The target was the XisI protein from Cyanophyceae.

Target sequence: MDTMMFYQNTVEKILKDYAEIPYSYGDIRQYVIVDAERTHFLLFNEGWNGKKRVHGVVTHVEIRDSKLWIHFDGTEDGITDELVTAGISKENIVLAFHPPQVRQHTGYAIA

Starting minibinder sequence: EEVEVKVYDLGPQNDNPDYPYVSVLIKQGDKVYVPDKPVRLDKEEYEFLKKIEGKIKSSEEIKKLFDIVEKRAKLLN

Structure prediction before any mutation:
């Protein structure tokens, strides 16, 4: 399995595992959206909690320049440690929700 | 103990202004702490962080800063 396919499969599995966790309240669906090139992976919430609309991206990972760019991550526990545990080196993960000047302090890739 | 904090607005996700997300950088002496995920705040927590942004003199405010961030994210250093 090449590196690109390993990244794609790992991100998709992690996000799909999150999507399988049922909400204990409301009528909310979670699902994973992947673009045609399989370089963008989104965990998405959609539904209703009473009168409140739930609609948005929970997590957005892009595979770019042979690295995982975490553009946003609203999961309760975060996916960064899960990616490392799955075997993805820290130098290949960018915490892109941090501005570039902050990234130097993460122990992850800057870009 | 010298503590300085910078707050970077990530905006309300899903256009929900009651739950803003931020990136933070916390400098404490020679150490720099940053979270491993966006930090979700309520409106009062956000206003508190913006109020204390910069050099923090109060040990009570320093404790509250770390409590708010560590409740939602693991700090990296």
């Amino acid at each position: 399995m090449d590196t690109m396919m390993f990244y794609q499969n790992t991100v998709e599995k992690i996000l799909k595992d999150y999507a399988e966790i049922p909400y204990s309240y409301g009528d909310i669906r979670q699902y994973v959206i992947v673009d045609a090139e399989r370089t963008h992976f989104l965990l998405f919430n959609e539904g209703w909690n009473g009168k409140k609309r739930v609609h948005g991206v929970v997590t957005h990972v892009e595979i770019r320049d042979s690295k995982l760019w975490i553009h946003f991550d609203g999961t309760e526990d975060g996916i960064t440690d899960e990616l490392v545990t799955a075997g993805i080196s820290k130098e290949n993960i960018v915490l892109a929700f941090h501005p570039p000047q902050v990234r130097q302090h993460t122990g992850y890739a800057i870009a | 103990e010298e503590v300085e904090v910078k707050v970077y607005d990530l905006g309300p996700q899903n256009d929900n202004p009651d739950y803003p997300y931020v990136s933070v950088l916390i400098k404490q002496g020679d150490k720099v702490y940053v979270p491993d995920k966006p930090v979700r705040l309520d409106k009062e927590e956000y206003e508190f962080l913006k109020k204390i942004e910069g050099k923090i003199k109060s040990s009570e405010e320093i404790k509250k800063l770390f409590d708010i961030v560590e409740k939602r994210a693991k700090l990296l250093n």

All structures and binding outcomes here are computed predictions, untested by experiment.

## Variant 1

The first mutations were Asn14→Glu/Asp15→Asn/Val32→Ala/Asp36→Asn. In the starting binder, Asn14 lay against target His55, Asp15 had no lasting contact, and Val32 touched target His105. Asp36 hydrogen-bonded through its backbone to target Thr80, close to the like-charged Asp81.

With these mutations, predicted binding rose, and the variant became the running best. Glu14 hydrogen-bonded to target Asn45 and touched Gly56 and Val58, while Asn15 grazed target Arg53 and His55. Ala32 kept its contact, and binder Leu25 also reached target His105. Asn36 preserved the backbone bond without the negative charge. Relieved repulsion and the new hydrogen bond were both plausible causes, though neither was isolated.

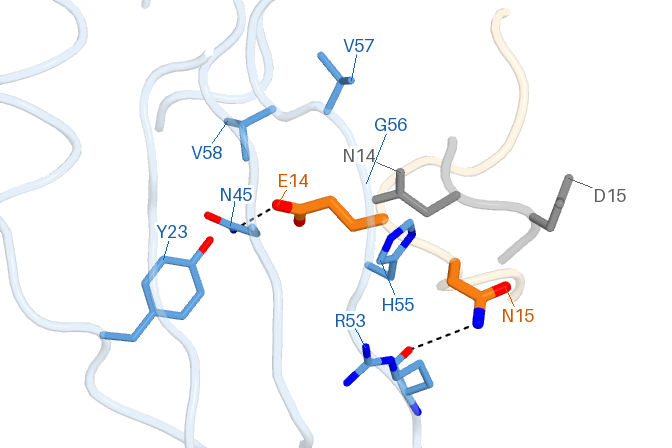
Asn14→Glu and Asp15→Asn near target Asn45, Arg53 and His55, with old side chains in gray, new ones in orange and target residues in blue. Each close-up shows one of several predicted models, with close polar atoms joined by dashes; the text follows the consensus of the predictions, so the two can differ.

## Variant 2

Asp18→Tyr/Lys74→Val replaced two charged binder loop residues, which formed salt bridges with target Lys52 and Asp81, respectively.

Following these mutations, the complex was predicted to be less stable. Neither new residue held a contact, and binder Glu14 lost target Asn45. Uncharged side chains cannot form salt bridges, which probably explained the decline.

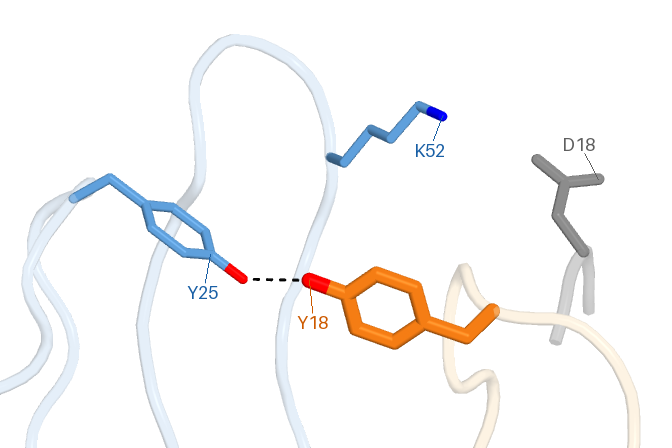
Asp18→Tyr with target Tyr25 and Lys52.

## Variant 3

Pro35→Leu/Lys37→Arg altered the loop after the binder's third strand. Pro35 rested against target His98 and hydrogen-bonded to it through the backbone. Lys37 bonded to the backbone of target Thr75 and touched Gly78.

Carrying this pair, the binder formed a far weaker predicted interaction than the running best. Leu35 kept the hydrogen bond but lost the close fit against target His98, while Arg37 kept its contacts and added target Glu76. Binder Glu14 and Asp18 also lost their links to target Asn45 and Lys52. Proline restricts the backbone, so its removal may have loosened the loop, although arginine could share the blame.

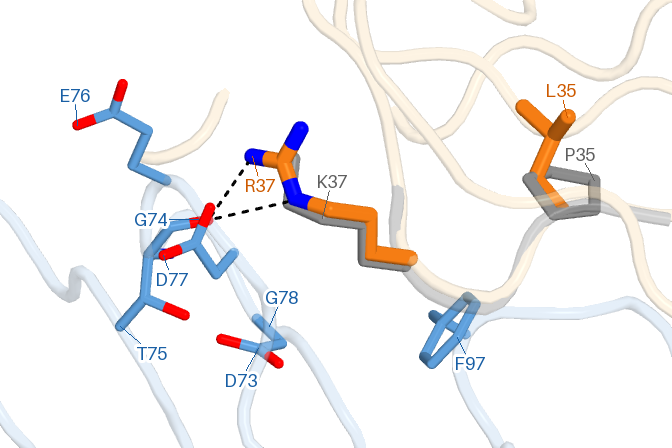
Lys37→Arg and Pro35→Leu beside target Thr75, Glu76 and Gly78.

## Variant 4

Leu25→Asn/Pro35→Thr changed the binder residues lying against target His105 and His98, respectively.

With both in place, predicted affinity fell. Asn25 touched target Val102 instead, Thr35 retained only the backbone bond, and binder Lys37 lost its bond to target Thr75. Binder Val34 now met target His98, but apparently could not make up for the missing proline ring or the more polar residue at 25.

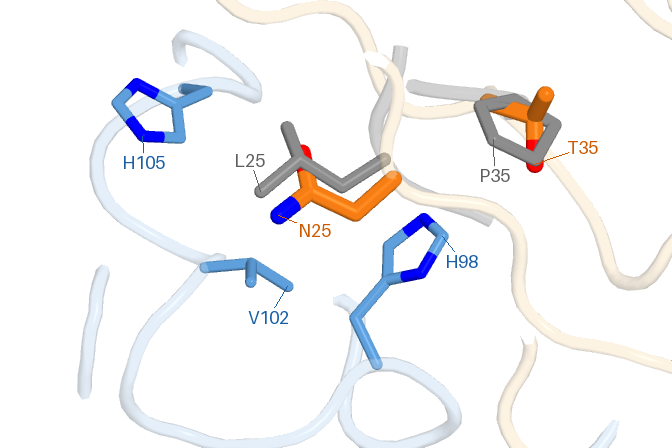
Pro35→Thr and Leu25→Asn with target His98, Val102 and His105.

## Variant 5

The next mutations were Tyr8→Phe/Glu14→Asn. Tyr8, on the binder's first strand, covered target Pro99 and Val102, while Glu14 engaged target Asn45, Gly56 and Val58.

Modelled binding stayed about level, and the running best was kept. Phe8 made the same contacts as tyrosine, suggesting that the hydroxyl was dispensable. Asn14 touched only target Val54, so the glutamate's hydrogen bond seemed unlikely to explain the gain in variant 1.

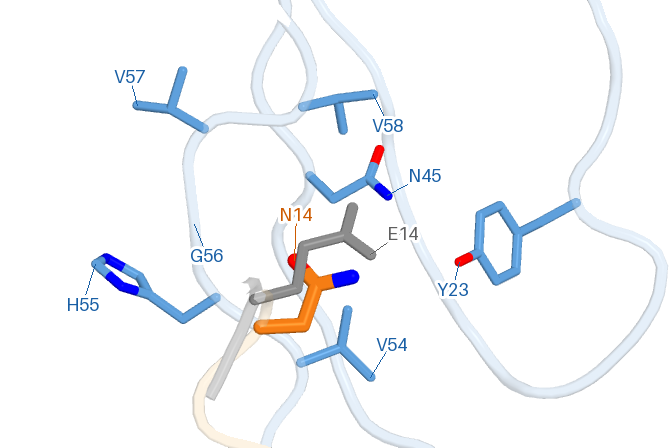
Glu14→Asn near target Asn45, Val54, Gly56 and Val58.

## Variant 6

Glu14→Asp/Asn77→Gly shortened the binder's partner for target Asn45 and removed the C-terminal side chain, which only brushed target His105.

Predicted binding held roughly steady, and neither mutation was kept. Asp14 merely grazed target Arg53 and His55, and Gly77 remained marginal. Binder Asp18 lost its salt bridge and Asn36 its backbone bond, so the contacts did not readily explain the level result.

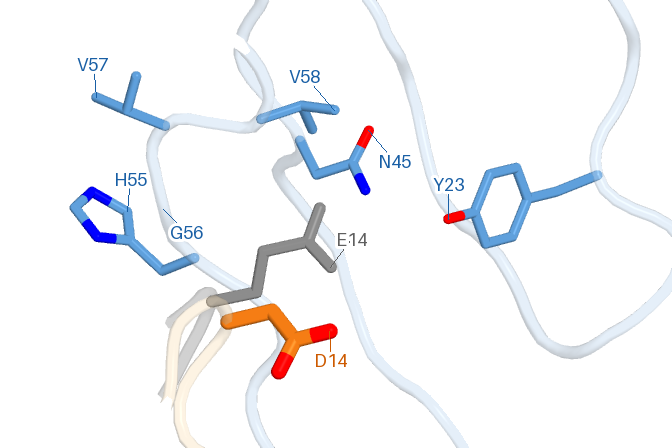
Glu14→Asp near target Asn45, His55 and Gly56.

## Variant 7

Asn16→Asp/Pro20→Arg changed a binder loop residue and one on the second strand. Neither had a persistent target contact.

After these mutations, the modelled complex was more stable, and this variant became the running best. The new side chains also stayed clear of the target, but binder Asn15 took over from Glu14 at target Asn45. It hydrogen-bonded there and to the backbone of target Gly56 and Val57, while resting against His55. The benefit was probably indirect, with a reshaped loop presenting the Asn15 amide to the target strand.

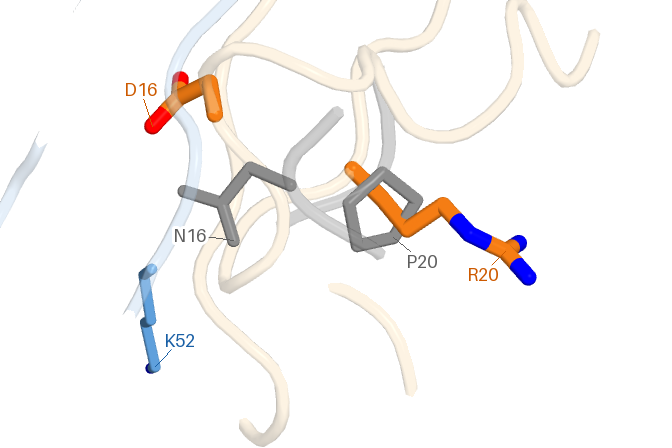
Asn16→Asp and Pro20→Arg, with target Lys52.

## Variant 8

Asn15→Asp/Leu25→Asn changed the center of that hydrogen-bond network and the binder leucine beside target His105.

The variant's computed interaction was weaker than that of the running best. Asp15 touched only target Gly56, and Asn25 hardly reached target Val102 and His105. Aspartate matches asparagine in size but lacks its side-chain hydrogen-bond donor, a likely reason the network disappeared. Asn25 may also have contributed.

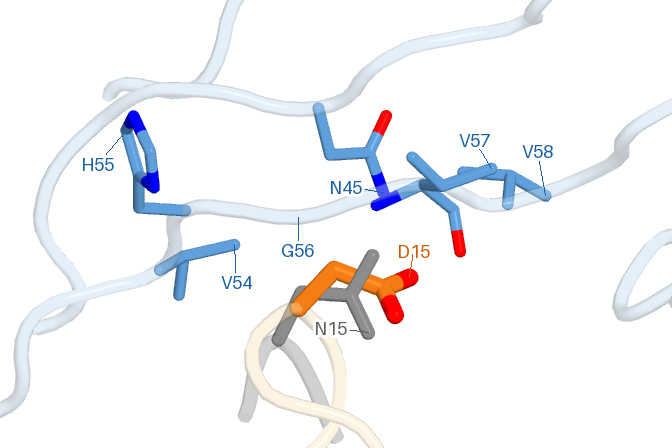
Asn15→Asp with target Asn45, His55, Gly56 and Val57.

## Variant 9

Asn15→Ile/Ser23→Gln replaced two polar binder residues. Asn15 bonded to target Asn45, Gly56 and Val57, while Ser23, on the second strand, sat against target His98 and hydrogen-bonded to it.

Expected affinity fell sharply. Ile15 lay along target Gly56, Val57 and Val58 without hydrogen bonds, and Gln23 kept the serine's contacts. Nonpolar contact may have been a poor substitute for the amide's bonds, and glutamine may have been too long for its site.

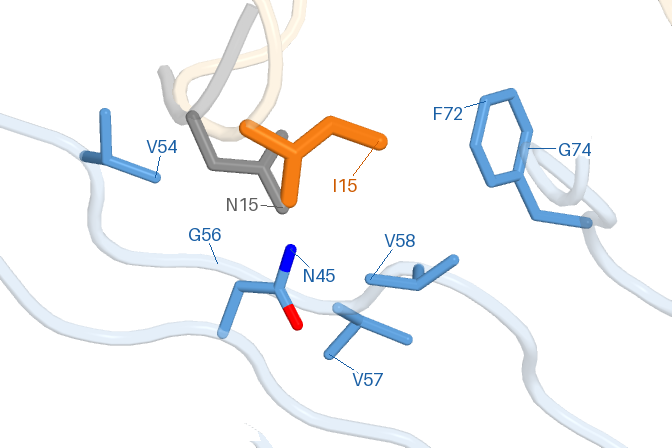
Asn15→Ile with target Asn45, Gly56, Val57 and Val58.

## Variant 10

Tyr21→Trp/Ser23→Gln enlarged two residues on the binder's second strand, which touched target Phe72 and His98, respectively.

Modelled binding was far below the running best. Trp21 kept target Phe72 and added Gly74, and Gln23 still bonded to target His98. The contacts alone did not explain the drop. Gln23 had now appeared in both this variant and the previous one, suggesting crowding near the histidine, although tryptophan's effect remained unknown.

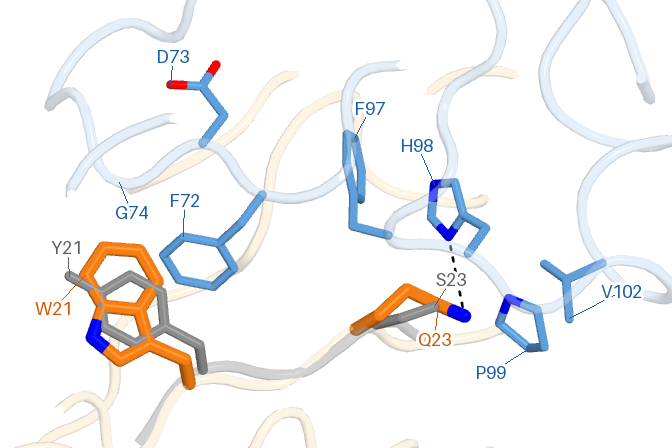
Ser23→Gln and Tyr21→Trp with target Phe72, Gly74 and His98.

## Variant 11

Leu10→Ile/Leu25→Ala changed binder leucines on the first and second strands, which lay against target Phe72 and His105, respectively.

Predicted binding was essentially unchanged, and the running best stayed. Ile10 touched target Phe72 and Phe97, preserving an aliphatic contact with aromatic rings. Ala25 touched target Val102 instead of His105, so a large side chain at 25 appeared unnecessary.

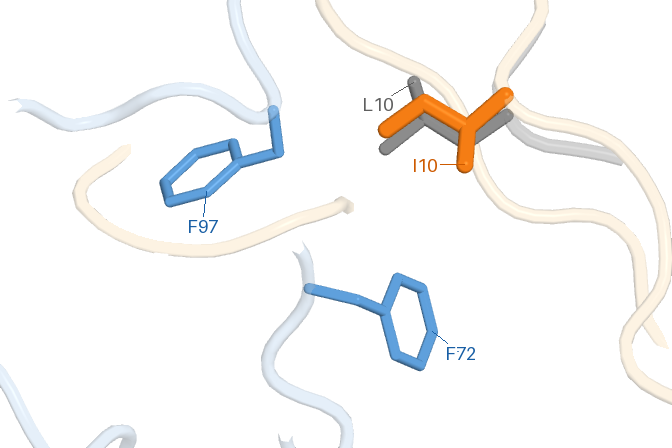
Leu10→Ile with target Phe72 and Phe97.

## Variant 12

Leu10→Asn/Lys37→Gln placed amides at two binder positions. Leu10 touched target Phe72, while Lys37 bonded to the backbone of target Thr75 and lay along Asp77 and Gly78.

The resulting complex was predicted to be much less stable. Asn10 left target Phe72 and bonded to the backbone of Phe97. Gln37 bonded to the backbone of target Asp73 and Thr75 but lost Asp77. The added hydrogen bonds apparently could not repay the loss of a hydrophobic contact, of a positive charge beside an acidic loop, or of both.

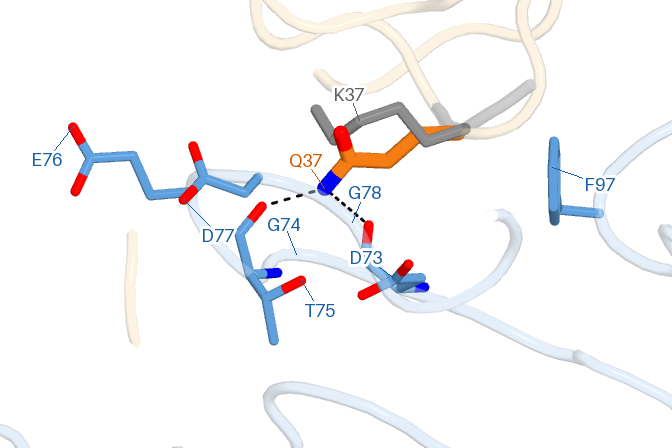
Lys37→Gln with target Asp73, Thr75, Asp77 and Gly78.

## Variant 13

Leu10→Tyr/Glu14→Asn/Asn15→Ser/Ala73→Phe came next. Binder Leu10 touched target Phe72, Glu14 skimmed Arg53 and His55, Asn15 held its network around Asn45, and Ala73 had no regular partner.

With this set, the modelled interaction was far weaker than that of the running best. Tyr10 touched target Phe72 and Phe97 and bonded to the latter's backbone. Asn14 made a backbone-to-backbone bond with target His55. Ser15 bonded to target Asn45 through its own backbone and kept the bond to Val57, but lost that to Gly56. Phe73 found no partner. With so many contacts remaining, no single cause stood out.

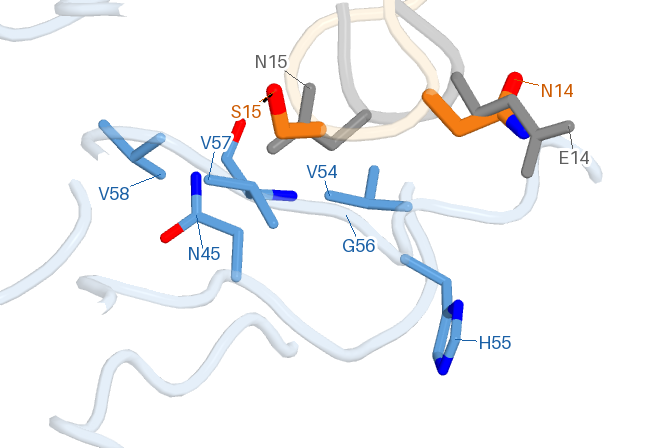
Asn15→Ser and Glu14→Asn with target Asn45, His55, Gly56 and Val57.

## Variant 14

Ser23→Trp/Val34→Thr/Asn36→His/Lys74→Asn altered the binder's contacts with several parts of the target. Ser23 met target His98, Val34 nestled against Val102, His105 and Thr106, Asn36 bonded to Thr80, and Lys74 paired with Asp81.

Predicted affinity dropped steeply. The binder could not be placed reliably, so no new contacts could be read. Tryptophan's bulk at a serine site was one suspect, alongside a more polar residue at 34 and the removal of a salt-bridging charge.

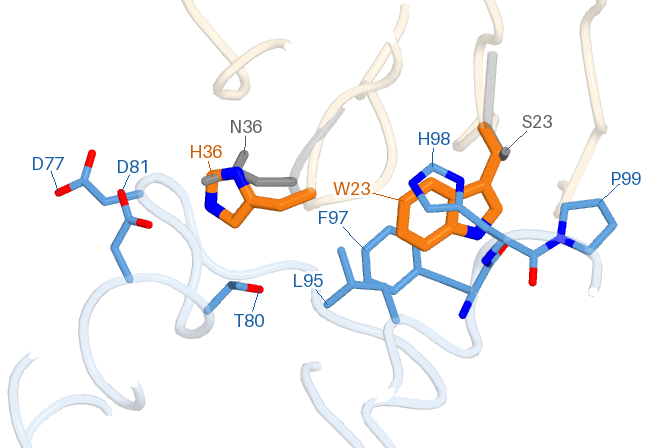
Asn36→His and Ser23→Trp, laid onto the earlier design's pose, with target Thr80, Asp81 and His98.

## Variant 15

The mutations were Tyr8→Gln/Leu25→Arg/Asn36→Leu/Leu76→Phe. Binder Tyr8 covered target Pro99 and Val102, Leu25 touched His105, Asn36 bonded to Thr80, and Leu76 lay against Thr106 and Tyr108.

Computed binding was down markedly against the running best. Gln8 kept only target Pro99, and Phe76 lost both of the leucine's partners. Arg25 touched target Val102 and His105, while Leu36 kept the backbone bond and added contact with target Thr80 and Tyr108. Reduced nonpolar contact at 8 and 76 was a plausible cause.

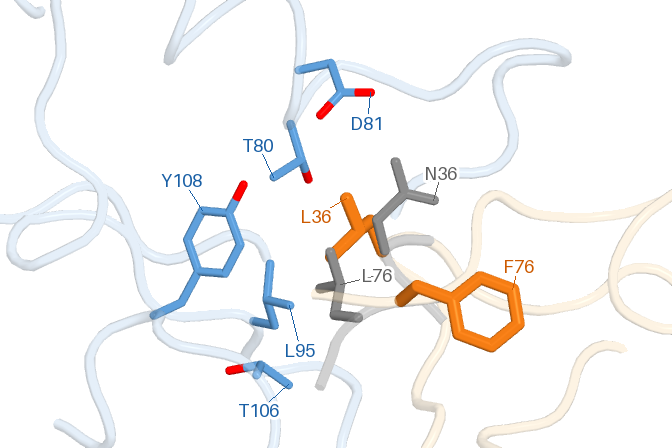
Asn36→Leu and Leu76→Phe with target Thr80, Thr106 and Tyr108.

## Variant 16

Tyr8→Phe/Lys74→Arg changed the binder's ring over target Pro99 and Val102 and its salt-bridge partner for target Asp81.

Predicted binding stayed about the same, and the pair was not carried forward. Phe8 kept both contacts and added target Gln101, while Arg74 maintained the salt bridge. An aromatic ring and a positive charge appeared sufficient at these positions.

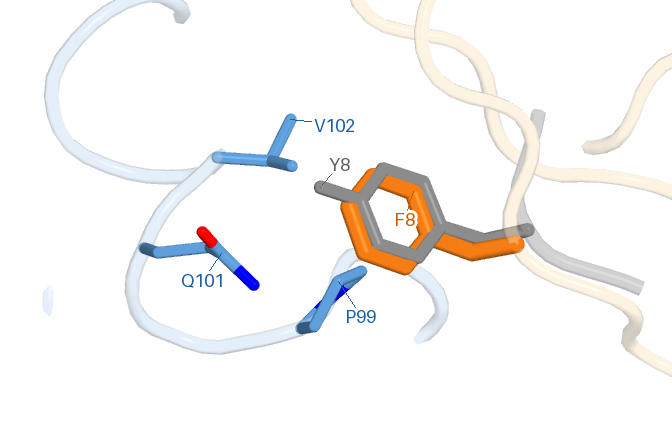
Tyr8→Phe with target Pro99, Gln101 and Val102.

## Variant 17

Tyr8→Met/Asp18→Gln/Ser23→Glu/Pro35→Thr replaced the binder's ring over target Pro99 and Val102, its salt bridge to Lys52, and two residues resting against His98.

Following these mutations, the modelled complex was far less stable. Met8 lost target Val102, and Gln18 scarcely reached target Lys52. Glu23 and Thr35 still hydrogen-bonded to target His98 but no longer fitted against it, and binder Asn15 lost target Asn45 and His55. Several losses probably added up.

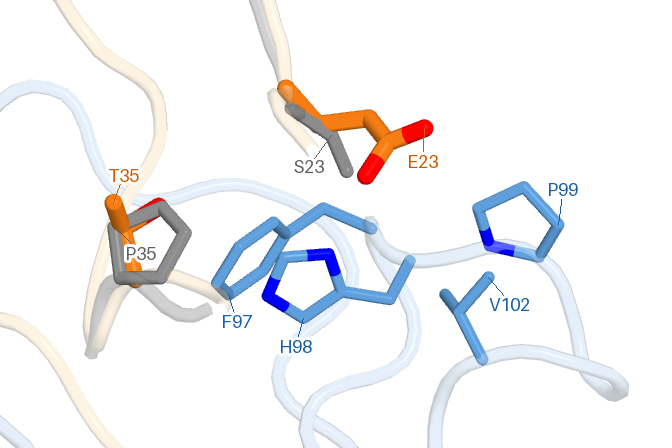
Ser23→Glu and Pro35→Thr with target His98 and Pro99.

## Variant 18

Tyr8→His/Pro35→Asn/Asn36→Glu/Pro38→Lys changed the same binder ring and much of the loop after the third strand. Pro35 and Asn36 bonded to target His98 and Thr80, and Pro38 sat against target Phe72, Asp73 and Phe97.

This variant's predicted interaction was much weaker than that of the running best. The binder shifted, none of the new residues held a contact, and binder Asn15 lost much of its network. Removing both prolines may have cost the loop its shape, while Glu36 restored a negative charge where one had earlier faced target Asp81.

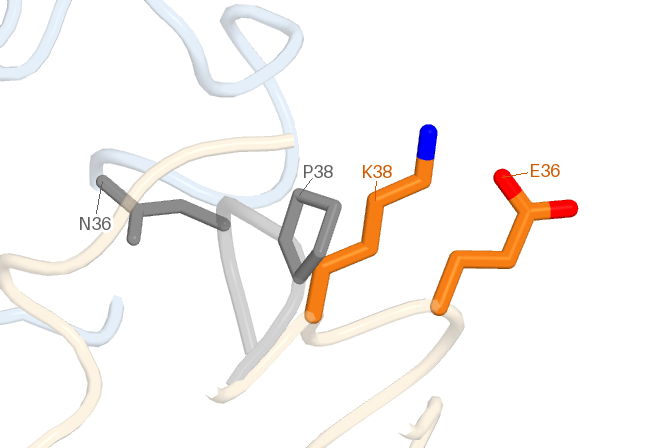
Pro38→Lys and Asn36→Glu, with the old binder laid onto the new pose and no target residues drawn.

## Variant 19

Leu10→Tyr/Asn15→Ser repeated part of variant 13, replacing binder residues that engaged target Phe72 and the region around Asn45.

Predicted affinity fell. Tyr10 and Ser15 made the same contacts as in that variant, and binder Ser23 lost its close fit against target His98. Serine may have been too short to reproduce the amide's network, or tyrosine too bulky. The steeper fall in variant 13 suggested an extra cost from Asn14 or Phe73, perhaps the latter, since Asn14 had been tolerated in variant 5.

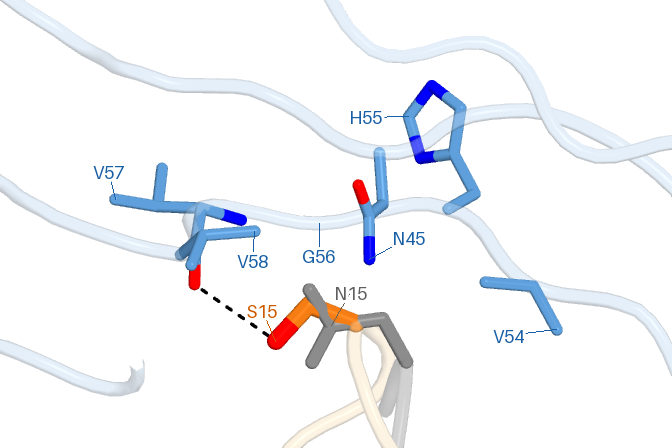
Asn15→Ser with target Asn45, Gly56, Val57 and Val58.

## What the target favors

The best design overall was variant 7, carrying Asn14→Glu/Asp15→Asn/Asn16→Asp/Pro20→Arg/Val32→Ala/Asp36→Asn. Its modelled interface was confident, and its predicted binding was far better than that of the starting binder.

Final sequence: EEVEVKVYDLGPQENDPDYRYVSVLIKQGDKAYVPNKPVRLDKEEYEFLKKIEGKIKSSEEIKKLFDIVEKRAKLLN

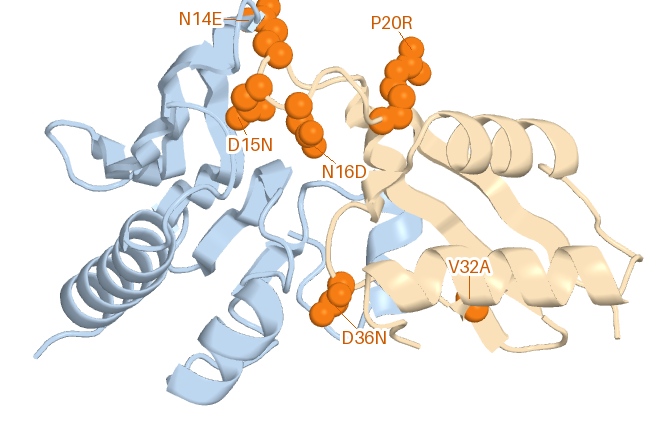
The whole final complex, with the target pale blue, the binder pale orange and side chains that differ from the start as orange spheres.

Because mutations always came in groups, the preferences at individual positions remained inferences. The predictions favored hydrophobic cover for target Phe72 and Phe97, supplied by leucine or isoleucine at binder position 10, Tyr21 and Pro38. They favored tyrosine or phenylalanine at binder position 8 over target Pro99 and Val102, with binder Val34 and Leu76 covering the neighboring surface around target Thr106. Target His98 was best served by the small binder Ser23 and the rigid Pro35.

Among polar contacts, the predictions favored binder Asn15 against target Asn45 and the Gly56 and Val57 backbone, apparently positioned by Asp16, Arg20 or both. They also favored binder Asp18 opposite target Lys52, binder Lys37 along the target loop from Thr75 to Gly78, and lysine or arginine at binder position 74 opposite target Asp81. Binder positions 14 and 77 tolerated change, and 25 accepted alanine.

The predictions argued against enlarging binder Ser23, replacing Asn15 or the prolines at 35 and 38, removing the salt-bridging charges, or placing an acidic side chain at binder position 36 beside target Asp81.